# Minibinder variants against a putative tail fiber assembly protein from Enterobacterales

Target sequence: MGKMRVAGADGLPAWGDIPPAPPPTLEQLQQQAESQKWSLIQPIRGKIEPLQDAVYLNIATDEEIVALTEWHRYRLALYRVDCTTAPDVQWPEQPK

Starting binder sequence: SEREREIVSDILEDAAFTVIIRVRKSGRRFSDREIYELARRTLKERRRDLPTEEVKELFRRRYREEFERVERRALELQRRRRR

All structures and binding effects described here came from computation, and none was measured.

1. The first variant combined F17G, L77N and R81V. Binder F17 had packed against target Q52, V55, L68 and H72, whereas L77 had no steady contact and R81 only grazed target N58. With these substitutions in place, predicted binding fell sharply. No reliable pose emerged, perhaps because nothing made up for the missing ring.

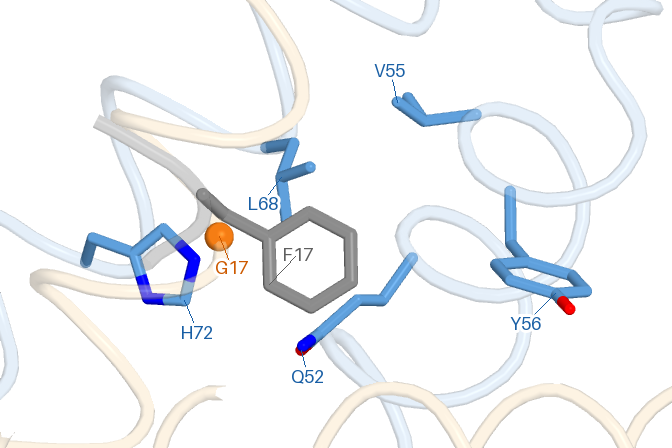
F17G beside target Q52, V55, Y56, L68 and H72, with the old side chain gray, the new one orange and target residues blue. Each close-up shows one of several predicted models, with close polar atoms joined by dashes; a bond that most other predictions lack is treated as absent in the text.

2. D10R and I21M replaced an aspartate that salt-bridged target R45 and R75 and hydrogen-bonded to Y79, and an isoleucine resting on target I65. The pair greatly impaired predicted binding. The complex could not be modelled with confidence; an arginine facing target arginines would plausibly turn attraction into repulsion.

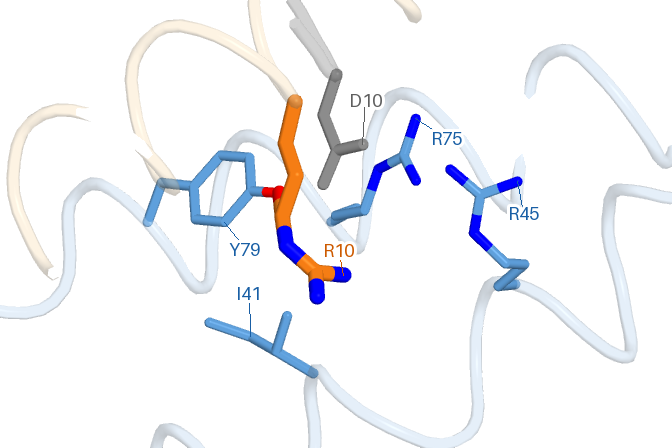
D10R with target I41, R45, R75 and Y79.

3. E6Q and E65A changed a glutamate that brushed target Y79 and another, on the third helix, without steady contact. The predicted effect on binding was an improvement. Q6 hydrogen-bonded to target Y79 while A65 stayed clear, so the amide may explain the gain. This variant became the parent.

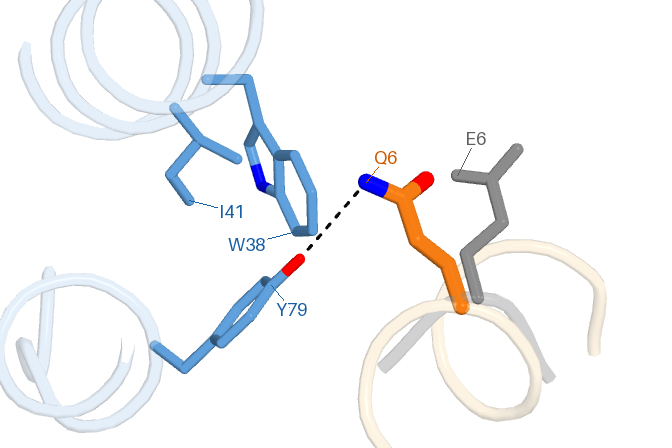
E6Q with target W38, I41 and Y79.

4. I7A, R73K and L77A altered residues packed on target Y79 (binder I7) and Y56 (binder R73 and L77). Under these substitutions, modelled affinity moved downward. The pose shifted: A7 still met target Y79, but K73 moved to target L57 and A77 lost contact. Weaker support around target Y56 may have contributed.

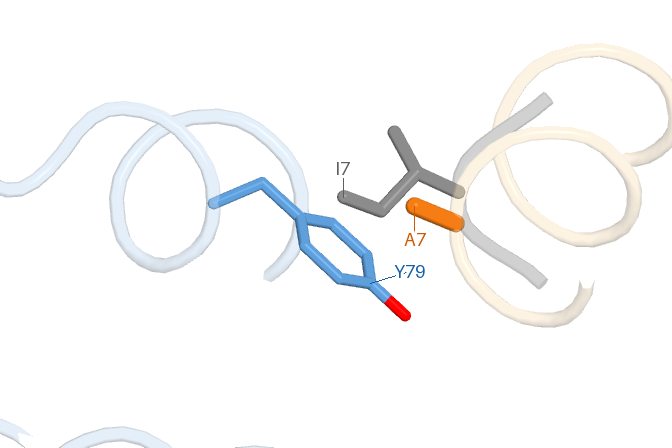
I7A with target Y79.

5. E13S came with P51K. Binder E13 had hydrogen-bonded to target Q52 and salt-bridged R75, and loop residue P51 lay against target Y79 and R80. The outcome was a large loss of predicted binding. S13 kept the hydrogen bond alone, K51 lost the proline's packing, and binder F17 left target L68. These losses may have added up.

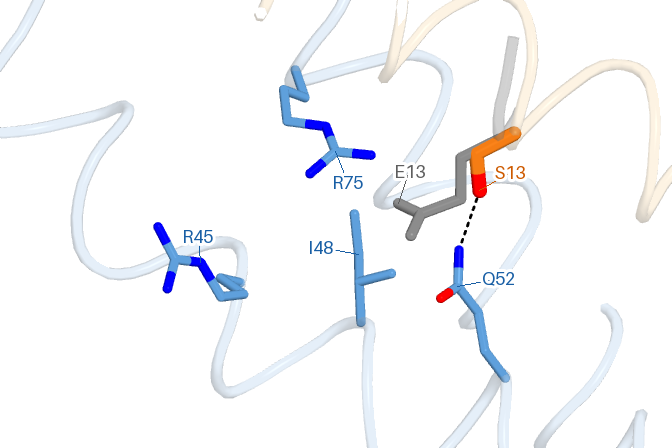
E13S with target R45, I48, Q52 and R75.

6. R3M, E13T and R24L changed the first helix, where R3 lay on target W38, E13 engaged target Q52 and R75, and R24 skimmed target N58. With all three in place, predicted binding dropped steeply. No dependable pose remained to show why.

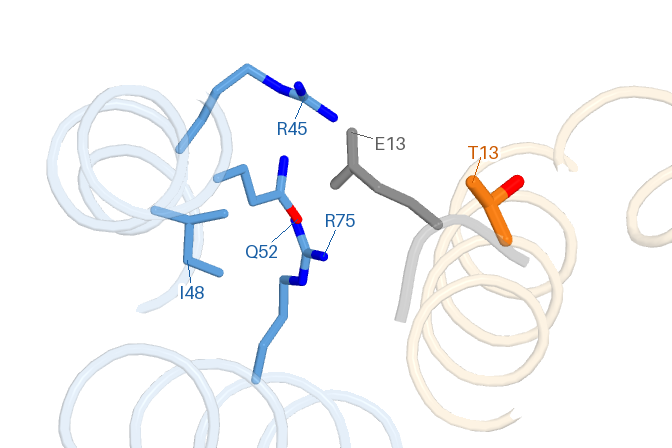
E13T, overlaid on the parent's pose, with target R45, I48, Q52 and R75.

7. I20L, D49E and R62G were applied together. Binder I20 had grazed target V55, D49 packed on target L76, and R62 had no steady contact. The combination improved predicted binding and became the parent. E49 added a backbone hydrogen bond with target R80, and L20 lightly reached target Y56. Binder I21 settled onto target V55, and R73 bonded to the target Y56 backbone. The benefit may have been spread across both areas.

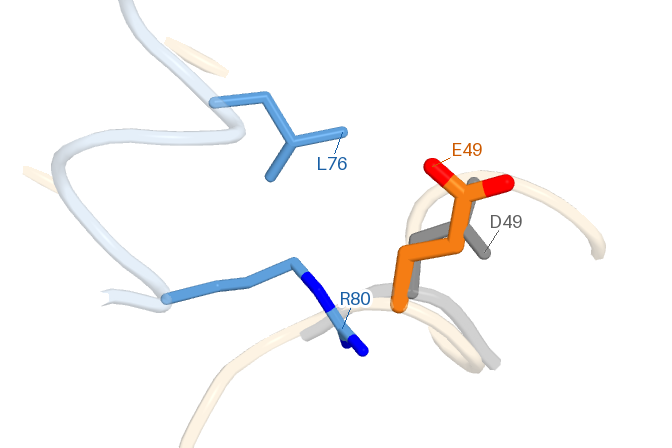
D49E with target L76 and R80.

8. R3W, Q6V and I11S replaced residues that respectively packed on target W38, hydrogen-bonded to Y79, and packed on L76 and Y79. The predicted effect was a severe impairment. No credible pose was found. Valine's side chain cannot hydrogen-bond and serine offers little nonpolar surface, so the hold on target Y79 probably suffered.

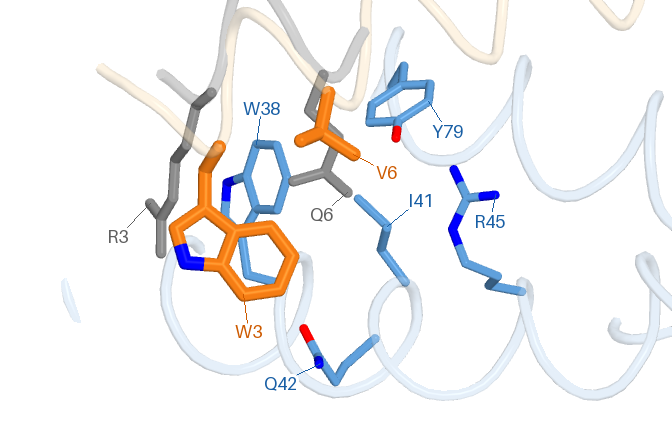
R3W and Q6V, overlaid on the parent's pose, with target W38, I41, Q42, R45 and Y79.

9. F17H and R24V changed the ring covering target Q52, V55, Y56 and L68, and an arginine that bonded to the target A60 backbone and leaned on I65. Computed affinity moved far downward. H17 engaged only target Q52, V24 made glancing contacts, and binder Q6, E13 and R73 lost hydrogen bonds. A polar ring may have suited this largely nonpolar patch poorly.

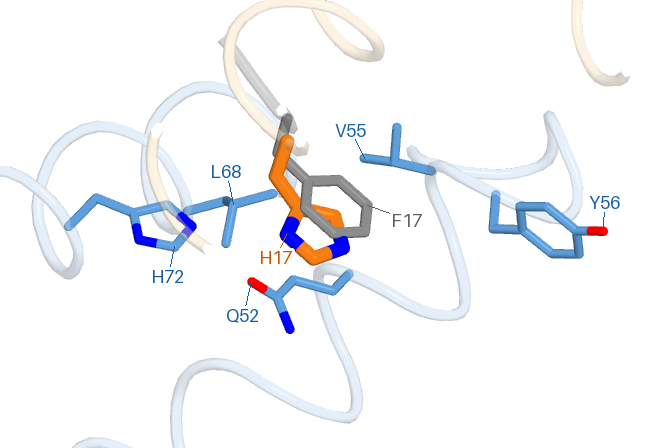
F17H with target Q52, V55, Y56, L68 and H72.

10. E13S, F17G and R24V shortened the side chains holding target Q52 and R75, the V55 patch, and A60 and I65, respectively. The outcome was no real change in predicted binding, and the parent was kept. G17 and V24 hardly touched the target, but S13 added a backbone hydrogen bond with target Q52. Binder D14 took over the salt bridge to target R75, while L20 and I21 packed on target Y56 and L68, apparently compensating.

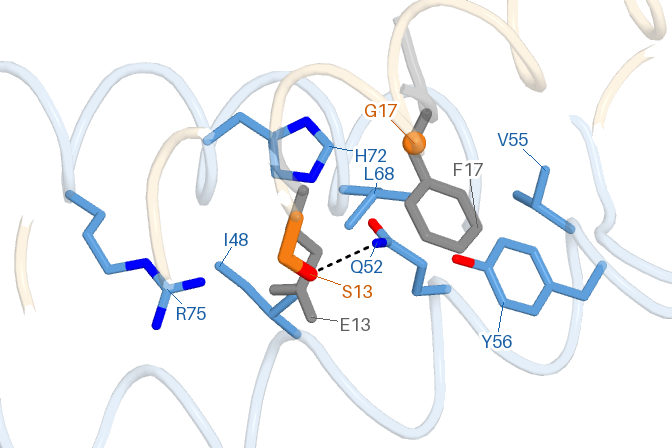
F17G and E13S with target I48, Q52, V55, Y56, L68, H72 and R75.

11. E13S and F17G, again at the contacts around target Q52, were joined by F67L, at a position without steady target contact. With this set in place, predicted binding rose, giving a new parent. S13 and D14 bonded as in variant 10, and L20 packed on target V55 and Y56. Small residues at 13 and 17 may together have let the helix sit closer. The edge over variant 10 could reflect keeping R24, adding L67, or both.

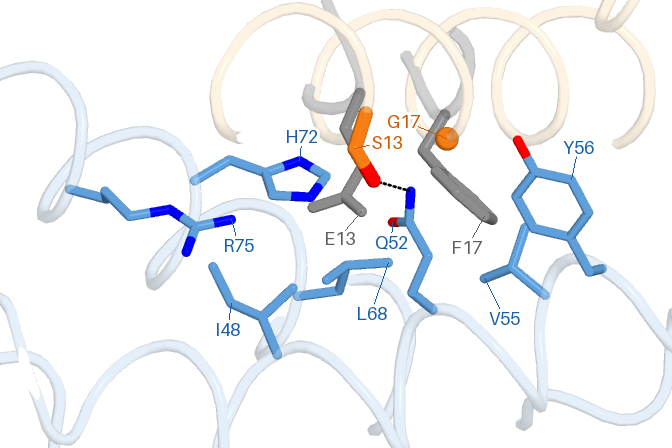
F17G and E13S with target I48, Q52, V55, Y56, L68, H72 and R75.

12. D10E, I11L and E49D changed the acid between target R45 and R75, the isoleucine on target L76 and Y79, and the glutamate at target L76 and R80. Together they badly impaired predicted binding. No trustworthy pose resulted, although each substitution preserved chemical class, suggesting that length or branching mattered here.

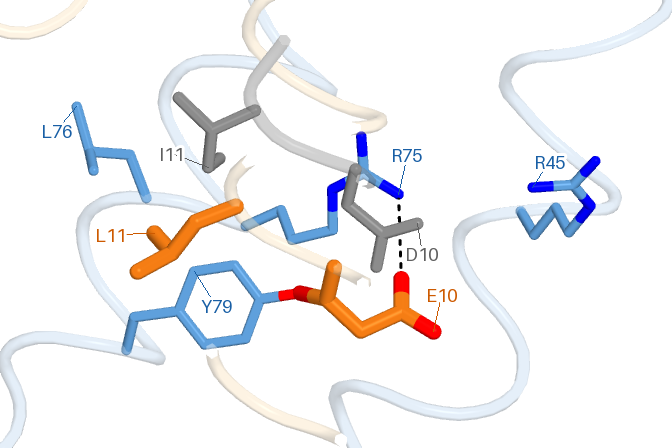
D10E and I11L with target R45, R75, L76 and Y79.

13. I7A, I11F and P51K replaced residues that all packed on target Y79, with I7 also reaching target W38 and I11 reaching L76. The predicted effect was about neutral, and the parent stayed. A7 held only target Y79, F11 kept the isoleucine's partners, and K51 approached the like-charged target K37. The larger F11, or new packing of binder Q6 on target W38, may have offset the losses.

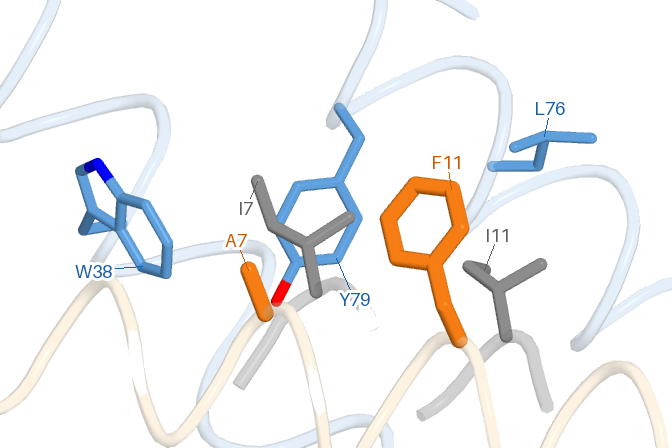
I11F and I7A with target W38, L76 and Y79.

14. D14T, G17D and L77G were next. Binder D14 had packed on target H72 and salt-bridged R75, while G17 and L77 made light contacts around target V55 and Y56. Modelled affinity moved downward. T14 and D17 both hydrogen-bonded to target H72, and D17 also to Q52, but the salt bridge vanished and binder I11 left target L76 and Y79. The new bonds apparently did not repay those losses.

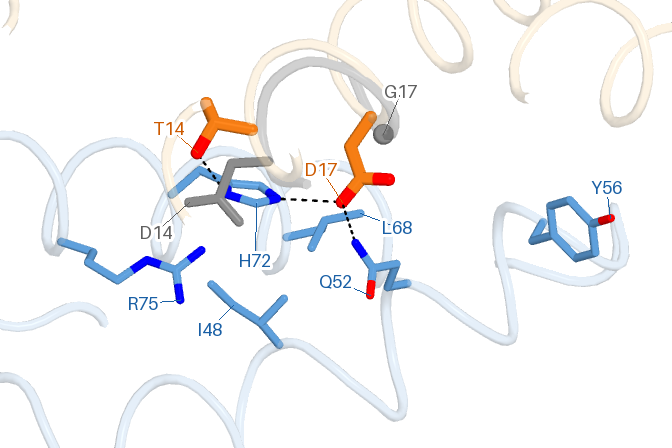
G17D and D14T with target I48, Q52, Y56, L68, H72 and R75.

15. A16G and T18M, at residues skimming target Y56 and H72, accompanied R73G, at an arginine that packed on target Y56 and bonded to its backbone. The outcome was a loss of predicted binding. All three new residues made only faint contact. Losing the arginine's grip was a likely cause, and the glycines may also have loosened their helices.

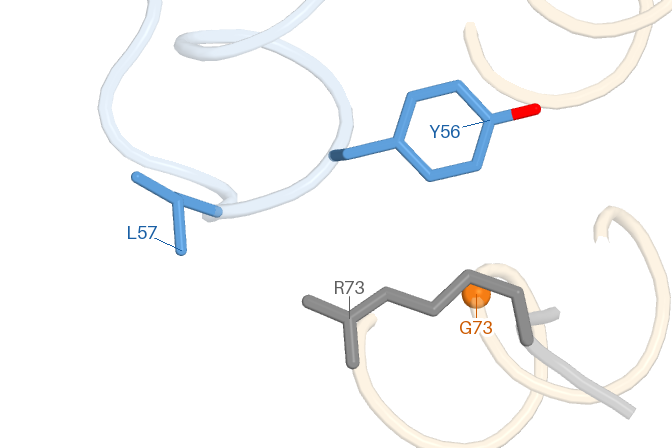
R73G with target Y56 and L57.

16. I7K, G17Y and R46I changed a residue packed on target W38 and Y79, a glycine near target Q52, V55 and Y56, and an arginine grazing target L76. With them in place, predicted binding fell heavily. Y17 and I46 packed against those neighbours, but K7 lost target W38, and binder I11, S13 and L20 each lost a contact. A ring at 17 may no longer have fitted this parent's arrangement.

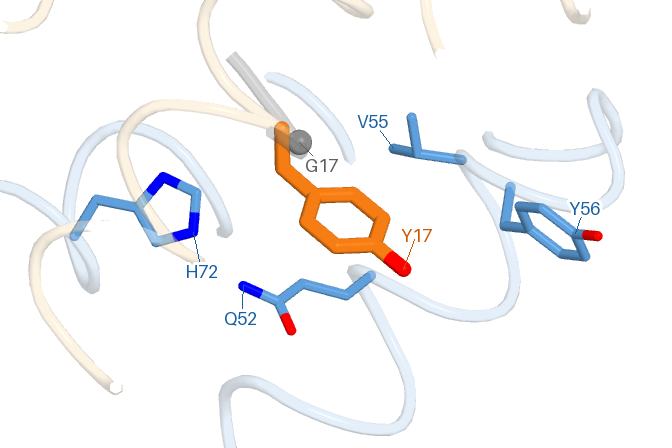
G17Y with target Q52, V55, Y56 and H72.

17. S13P, A16F and E49A replaced the serine bonded to target Q52, an alanine brushing target Y56, and the glutamate at target L76 and R80. They strongly impaired predicted binding. A49 kept the glutamate's contacts and F16 added little, but P13 lost the hydrogen bonds to target Q52. Proline, which lacks a backbone NH and distorts helices, was the likeliest cause.

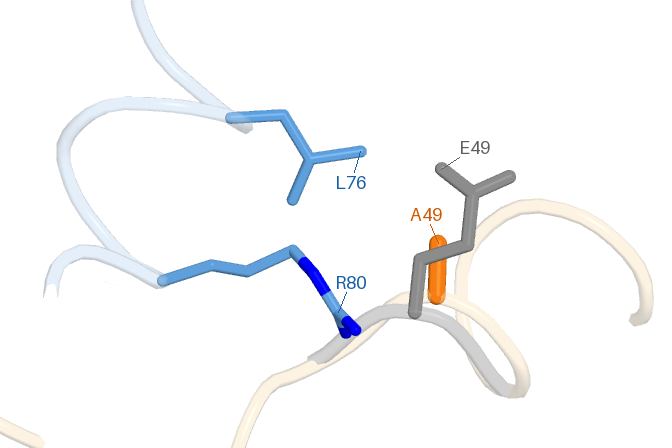
E49A with target L76 and R80.

The best design was variant 11, carrying E6Q, E13S, F17G, I20L, D49E, R62G, E65A and F67L. It was predicted to bind far better than the starting design, through a confidently modelled interface.

Final binder sequence: SERERQIVSDILSDAAGTVLIRVRKSGRRFSDREIYELARRTLKERRRELPTEEVKELFRRGYRAELERVERRALELQRRRRR

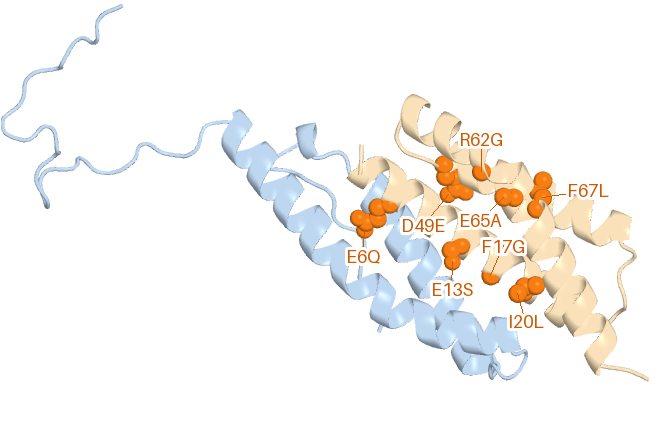
The final complex, with the target pale blue, the binder pale orange and side chains that differ from the start as orange spheres.

The predictions favored a binder whose first helix carried most of the interface. They favored aspartates at binder positions 10 and 14, facing target R45 and R75, and nonpolar side chains at 7 and 11 against target W38, L76 and Y79, flanked by R3 and P51. Serine at 13, bonded to target Q52, worked alongside glycine at 17, although each had fared badly in variants lacking the other. Aliphatic residues at binder 20 and 21 covered target V55, Y56 and I65. Binder R24 and R73 reached the target backbone at A60 and Y56, and E49 lay against target L76 and R80.

The predictions disfavored variants with arginine or glutamate at binder position 10, serine or leucine at 11, proline at 13, a bulky or acidic residue at 17 beside S13, or a shorter side chain at 73. Every variant combined substitutions, so these preferences remain inferences about individual positions.